# Designing a minibinder against a Streptomyces pyridoxamine 5'-phosphate oxidase family protein

Target sequence: MVQNDAFRALDRQECLRLLAKVPVGRVVYTRQALPAVLPVNFVLDTDASVLLCTSAASELARAIDGVVVAFEGDELDPVTRSGWSVVVTGRAAVVTDSAEHERLSRSGPTSWMPMRDEVFVRITSEMVTGRELTGTRTTM

Starting binder, 65 residues: MDDFLYLIIKIVSDDNDELWLLFIFFLREVSRIHLKNDDGDGYDEEVRKLFKFFIPLVREIKSSS

Structure prediction before any mutation:
């Protein structure tokens, strides 16, 4: 009987496949020398980059444009220790090409709440790491 | 900051399951602080407190494995 534990490391293809199943993830970056974490709607583009949508009024786009950030997606219950978690690390860049912005406005990530001044940010998937958790270890 | 991002890369590259779970817990807590402090006034103080606890826990977990 093989005991294969709480965690299994996932390869890049598995990570990207899992990320494609959820519509919301967390951008992880530095704001004024402190950790910052914001939930965002996202999709994966054909090159496996992470495309997220935010408001031009938000400071997120300015804070991360040109900066290496992390993006985390999961379907994980830390109490039962079951599910998966994936982290994408890469450089973020605001989408400035008007043809690409138009395409993303039609078919990219969007909030279910209307946005008046959408800004799209692309995070290149330079490093993709992930874990799958299989089981309940602690329950009170 | 490069320092925080470097720490993230170290955590996600480590084979330590407990470290990964601590990291996810940290991300969820920082996100909750942001949503609670939508104007950002209390954000820095609460995140600074959480981060001050996070770093020693990372060290303790790494040293005990």
């Amino acid at each position: 009987m093989v005991q294969n534990d709480a965690f299994r490391a996932l390869d890049r293809q598995e990570c990207l496949r899992l990320l494609a199943k959820v519509p919301v993830g967390r951008v992880v970056y530095t704001r004024q020398a402190l950790p910052a974490v914001l939930p965002v709607n996202f999709v994966l583009d054909t090159d496996a980059s992470v495309l997220l949508c935010t408001s031009a009024a938000s400071e997120l786009a300015r804070a991360i444009d040109g900066v290496v950030v992390a993006f985390e997606g999961d379907e994980l219950d830390p109490v039962t220790r079951s599910g998966w978690s994936v982290v994408v690390t890469g450089r973020a860049a605001v989408v400035t090409d008007s043809a690409e912005h138009e395409r993303l406005s039609r078919s990219g990530p969007t909030s279910w709440m209307p946005m008046r001044d959408e800004v799209f940010v692309r995070i290149t998937s330079e490093m993709v790491t992930g874990r799958e958790l299989t089981g309940t270890r602690t329950t009170m | 900051m490069d320092d925080f991002l470097y720490l993230i890369i170290k955590i996600v590259s480590d084979d330590n399951d407990e470290l990964w779970l601590l990291f996810i817990f940290f991300l969820r807590e920082v996100s909750r602080i942001h949503l609670k402090n939508d104007d950002g006034d209390g954000y820095d103080e609460e995140v600074r407190k959480l981060f001050k606890f996070f770093i020693p826990l990372v060290r303790e977990i790494k040293s005990s494995s």

The site lies mostly on the target's strands. It includes nonpolar residues such as V28, L34 to L38, V68, V69 and V87, along with charged R26, R31, E72, D74 and R131. The binder meets it with three helices. Every structure and binding outcome here is computed, and nothing has been measured. Each variant is built on the best design so far, called the reference, and compared with it.

## Helix 1 and the face of helix 2

L5->F is predicted to diminish binding. In helix 1, the ring reaches the same target residues as the leucine, V68 and V69. Elsewhere, binder I9, V12 and W20 lose contact with target M127, T129 and F7, respectively, so the extra bulk may shift how the binder sits.

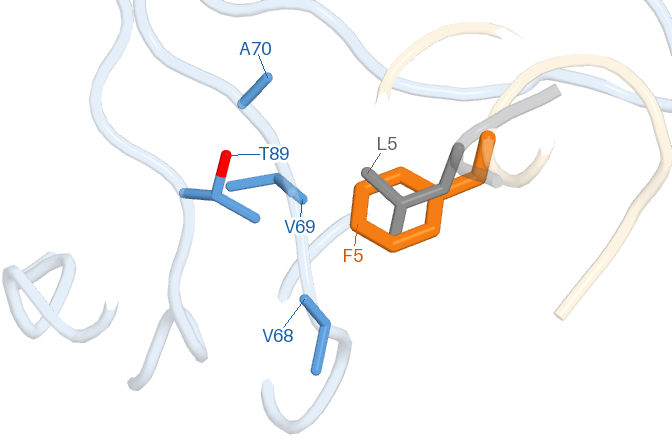
L5->F near target V68, V69, A70 and T89, with the old side chain gray, the new one orange and target residues blue. Each close-up shows one of several predicted models, with close polar atoms joined by dashes; a bond that most other predictions lack is treated as absent in the text.

F4->K/D14->L/E18->R is predicted to destabilize the complex severely, and no reliable binding mode emerges. Binder F4 normally rests against target V28, Y29 and P35, a greasy patch that probably suits lysine poorly. Binder D14 hydrogen-bonds to target R131 through the backbone, while E18 has no steady partner. Their separate effects are unknown.

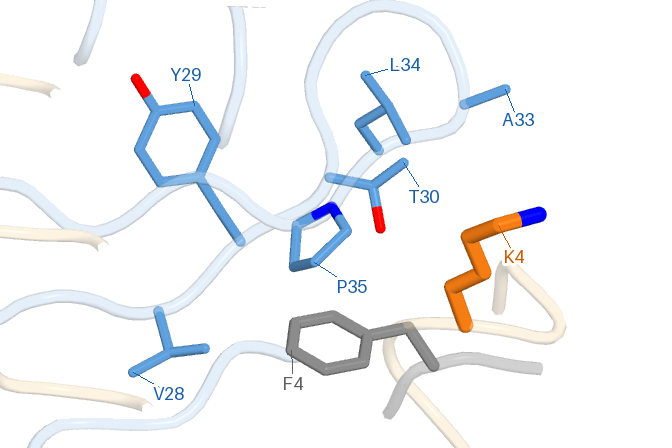
F4->K beside target V28, Y29 and P35.

With V12->L/W20->F/H34->M, binding is predicted to diminish. Binder L12 adds target M127, and M34 adds target A36 and V37. However, F20 keeps only target S85 and R131 from the tryptophan's broad footprint and cannot make its hydrogen bond to S85. Binder I8 and I9 also lose target A70 and T89, perhaps because the larger residue at 12 displaces helix 1.

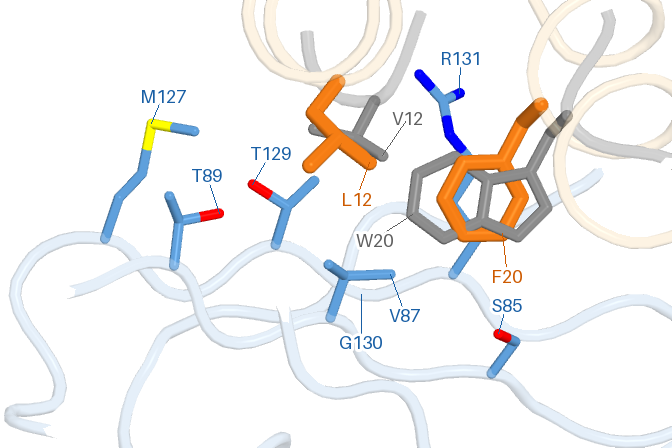
W20->F and V12->L near target S85, V87, M127, T129 and R131.

A large drop in binding is predicted for L5->T/E18->F/F26->L, which cannot be placed on the target with confidence. Threonine offers less nonpolar surface to target V68 and V69, and position 26 gives up its ring against target P35. Either could matter, as could an exposed phenylalanine at 18.

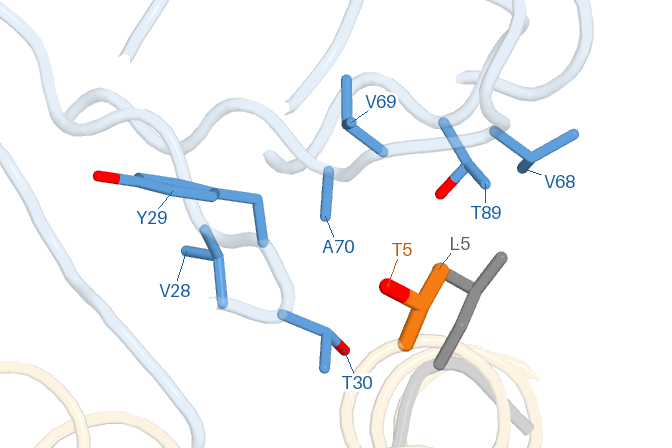
L5->T near target V28, V68 and V69.

## The loop between helices 1 and 2

V12->L/D15->W/R28->W is predicted to diminish binding sharply, leaving the binder's position uncertain. It enlarges the residue facing target V87 and T129, puts a bulky ring where D15 only grazes target R131, and removes binder R28's salt bridge to target D74. The cause cannot be singled out, though both variants with L12 fare poorly.

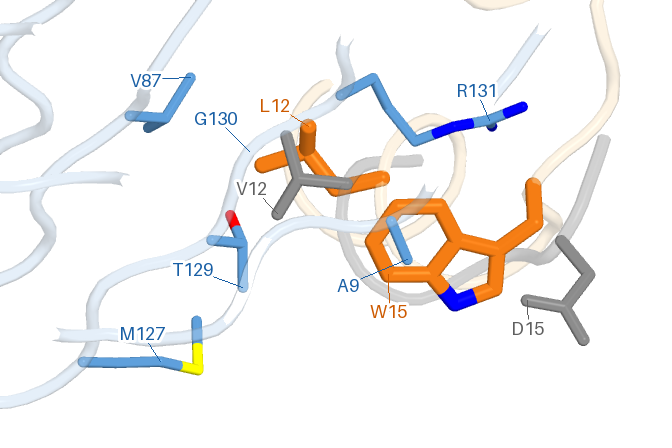
V12->L and D15->W near target V87, T129 and R131.

For F4->A/L5->E/D15->Q, the complex is predicted to be greatly destabilized, with no dependable docked structure. Alanine removes the ring that covers target V28, Y29 and P35, and glutamate brings a charge to target V68 and V69. Those changes seem likelier causes than the mild substitution in the loop.

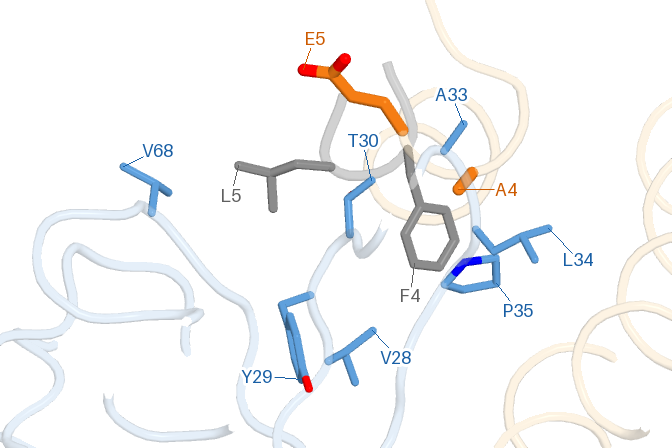
F4->A and L5->E near target V28, Y29, P35 and V68.

S13->F/D14->Q/D17->V is predicted to destabilize the complex. Binder F13 gains target T129 and a backbone hydrogen bond to R131, Q14 keeps its own backbone bond, and V17 reaches target L133 as well as F7. Meanwhile, binder W20 moves toward target L76, W84 and L133, losing V87, T129 and its hydrogen bond to S85. That displacement may outweigh the gains.

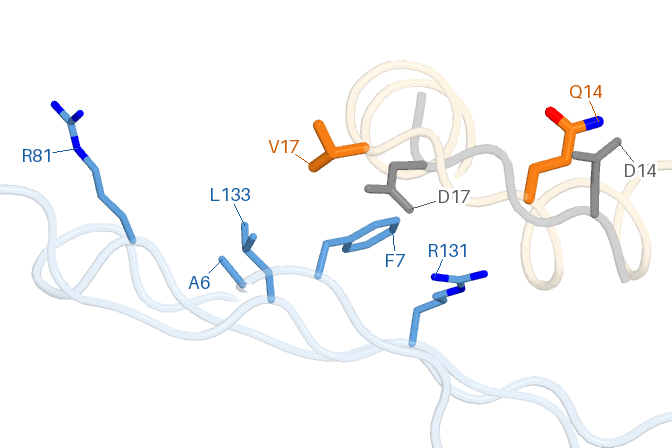
D17->V and D14->Q near target F7, R131 and L133.

## Helices 2 and 3 along target L34 to L38

E18->W/H34->M/F51->M is predicted to leave binding about the same. Position 18 still has no steady partner. At the end of helix 2, flexible M34 covers target A36, V37 and L38, where histidine meets only L38, and M51 keeps the phenylalanine's contact with target P35. The added coverage brings no clear net benefit, so the reference stays.

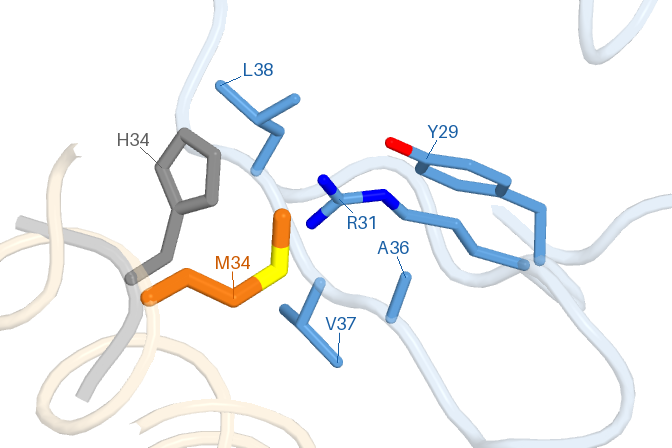
H34->M beside target A36, V37 and L38.

F51->Y is predicted to boost binding, and it becomes the reference. Both helix 3 rings lie against target P35, a common pairing of an aromatic with proline. No new hydrogen bond to the target appears, and binder W20 loses target F7, so the contacts do not explain the gain.

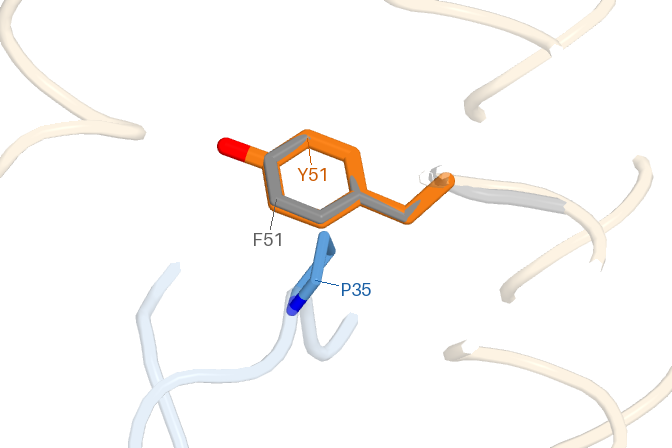
F51->Y against target P35.

I9->L/F26->L/H34->F is predicted to destabilize the complex heavily, and the binder finds no convincing placement. It reshapes the side chain facing target T89 and M127, removes a ring from target P35, and sets a larger ring by target L38. Both variants containing F26->L fare this way, which casts suspicion on it without isolating it.

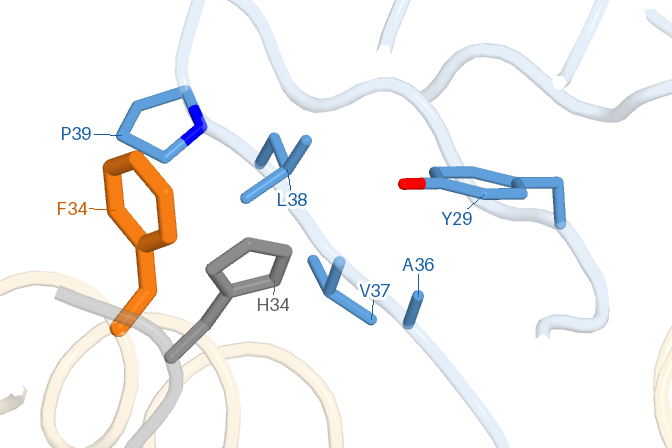
H34->F near target A36, V37, L38 and P39.

Predicted binding is essentially unchanged by R28->G, which is not kept. In the reference, this helix 2 arginine forms a salt bridge with target D74 and a hydrogen bond to the backbone of target L76, but it also sits near positively charged target R26. Glycine merely brushes R26. Losing the attraction and the repulsion together may roughly cancel out.

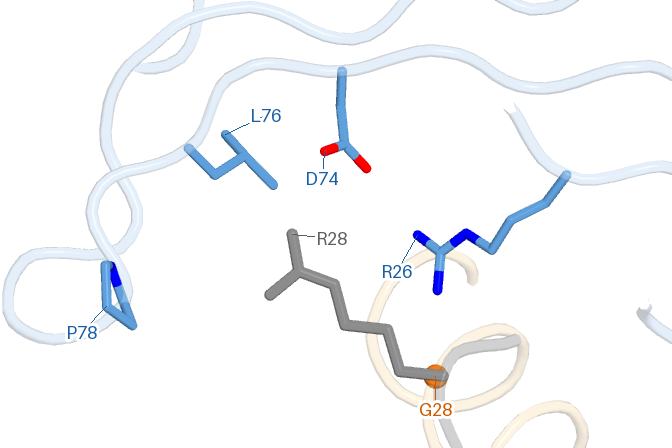
R28->G near target R26, D74 and L76.

Y51->W is predicted to diminish binding. The indole still meets target P35 and adds no partner, while binder L21 loses target L133 and binder R28 loses its bond to target L76. The larger ring may nudge the whole binder, so tyrosine stays.

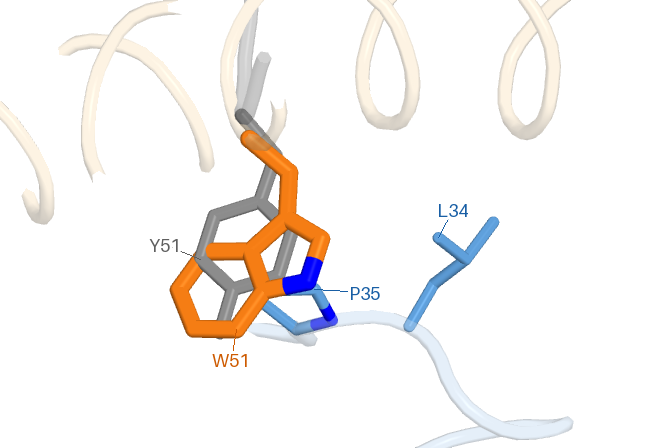
Y51->W beside target L34 and P35.

## The N-terminus and the middle of helix 2

M1->L/L5->M/L27->I is predicted to stabilize the complex and takes over as the reference, with Y51 retained. Binder L1 settles against target V68, whereas M1 has no steady contact in the previous reference. M5 extends from target V68 and V69 to V28 and Y29, and I27 adds target V37 to V28 and E72. Some contacts go, including binder I8 with target A70. A closer nonpolar fit is plausible, but the substitutions share the credit.

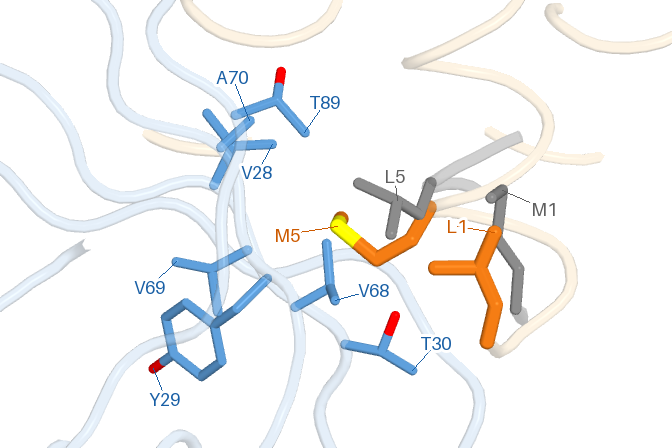
L5->M and M1->L near target V28, Y29, V68 and V69.

Binding is predicted to diminish greatly with W20->F/F23->Y/V30->I. Binder F20 loses target F7, V87, T129, G130 and the S85 hydrogen bond, while picking up L133. Y23 keeps target V87 and approaches E72, and I30 has the same partners as valine. Binder M5 also slips off target V28 and V68, suggesting that the added bulk at 23 and 30 may disturb the fit.

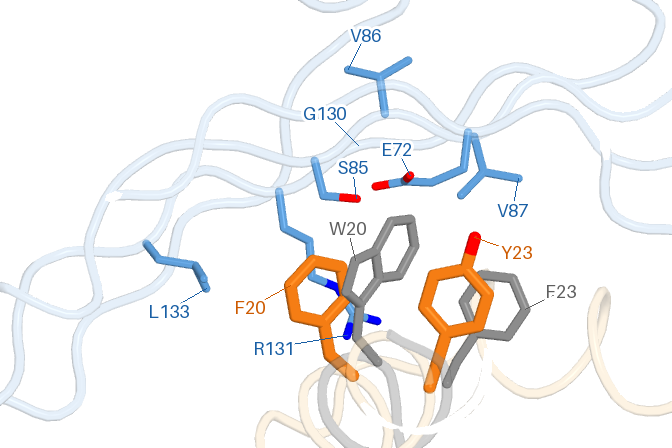
W20->F and F23->Y near target E72, S85, V87 and R131.

I27->F alone is predicted to destabilize the complex markedly. The ring keeps target V28 and E72 but loses V37. Binder W20 loses its hydrogen bond to target S85, and a new salt bridge between binder D15 and target R131 does not make up the difference. This spot probably has room only for a compact side chain.

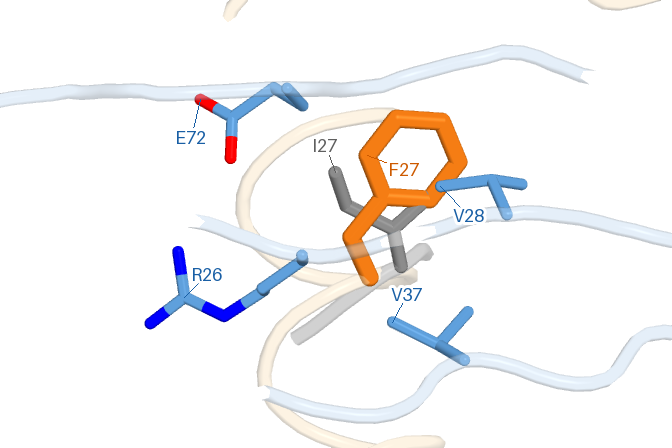
I27->F among target R26, V28, V37 and E72.

## The ends of helix 2 and the target's R31 turn

W20->F/H34->M/D44->R is predicted to boost binding and becomes the reference. Binder F20 lacks the S85 hydrogen bond, but here it stays against target F7, S85, V87 and R131. M34 again spans target A36 to L38.

In helix 3, R44 gives up the aspartate's salt bridge with target R31 and brings a like charge close to it. In exchange, it hydrogen-bonds to the backbone of target R31 and Q32 and to the Q32 side chain, while still touching L34. Binder Y43 trades its bond to the target P35 backbone for one to R31. Since F20 and M34 also occur in variants that do not improve, R44 is a plausible contributor, though it is never tested alone.

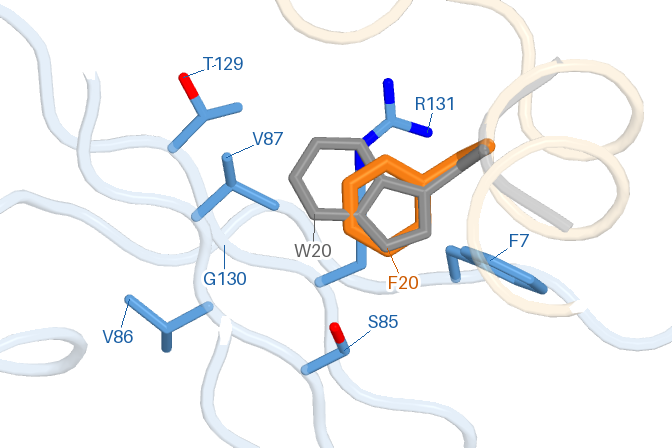
W20->F near target F7, S85, V87 and R131.

## What this target wants

The best design carries M1->L/L5->M/W20->F/L27->I/H34->M/D44->R/F51->Y. It is predicted to bind far better than the start, with a confidently modelled interface.

Final binder: LDDFMYLIIKIVSDDNDELFLLFIFFIREVSRIMLKNDDGDGYREEVRKLYKFFIPLVREIKSSS

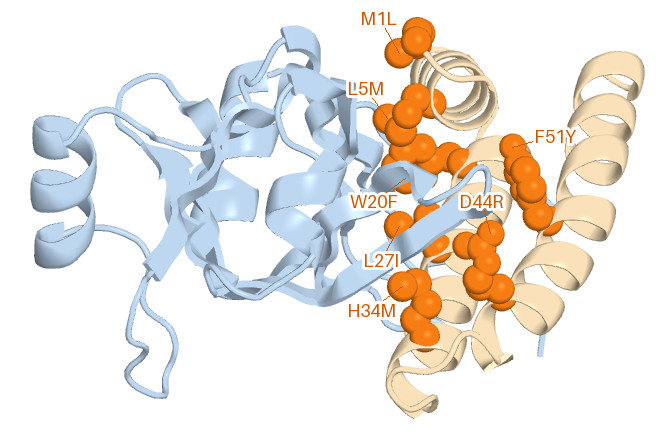
The final complex, with the target pale blue, the binder pale orange and side chains that differ from the start as orange spheres.

The predictions favor a largely nonpolar face with carefully sized side chains. On helix 1, that means phenylalanine at binder position 4 against target V28, Y29 and P35, a flexible nonpolar residue at 5 for target V68 and V69, and compact I9 and V12 over target T89 and V87.

On helix 2, they favor an aromatic at 20 that stays over target S85 and V87, isoleucine at 27 between target V28 and V37, and methionine at 34 along target A36 to L38. Binder F26 and Y51 both cover target P35, with tyrosine preferred at 51. At the polar edge, binder R44 can donate hydrogen bonds to target R31 and Q32, whereas binder R28's salt bridge appears dispensable.

The clearest things to avoid, each tested alone, are phenylalanine at binder positions 5 and 27 and tryptophan at 51. Combined variants also argue, less firmly, against small or charged residues at 4 and 5 and leucine at 12 or 26.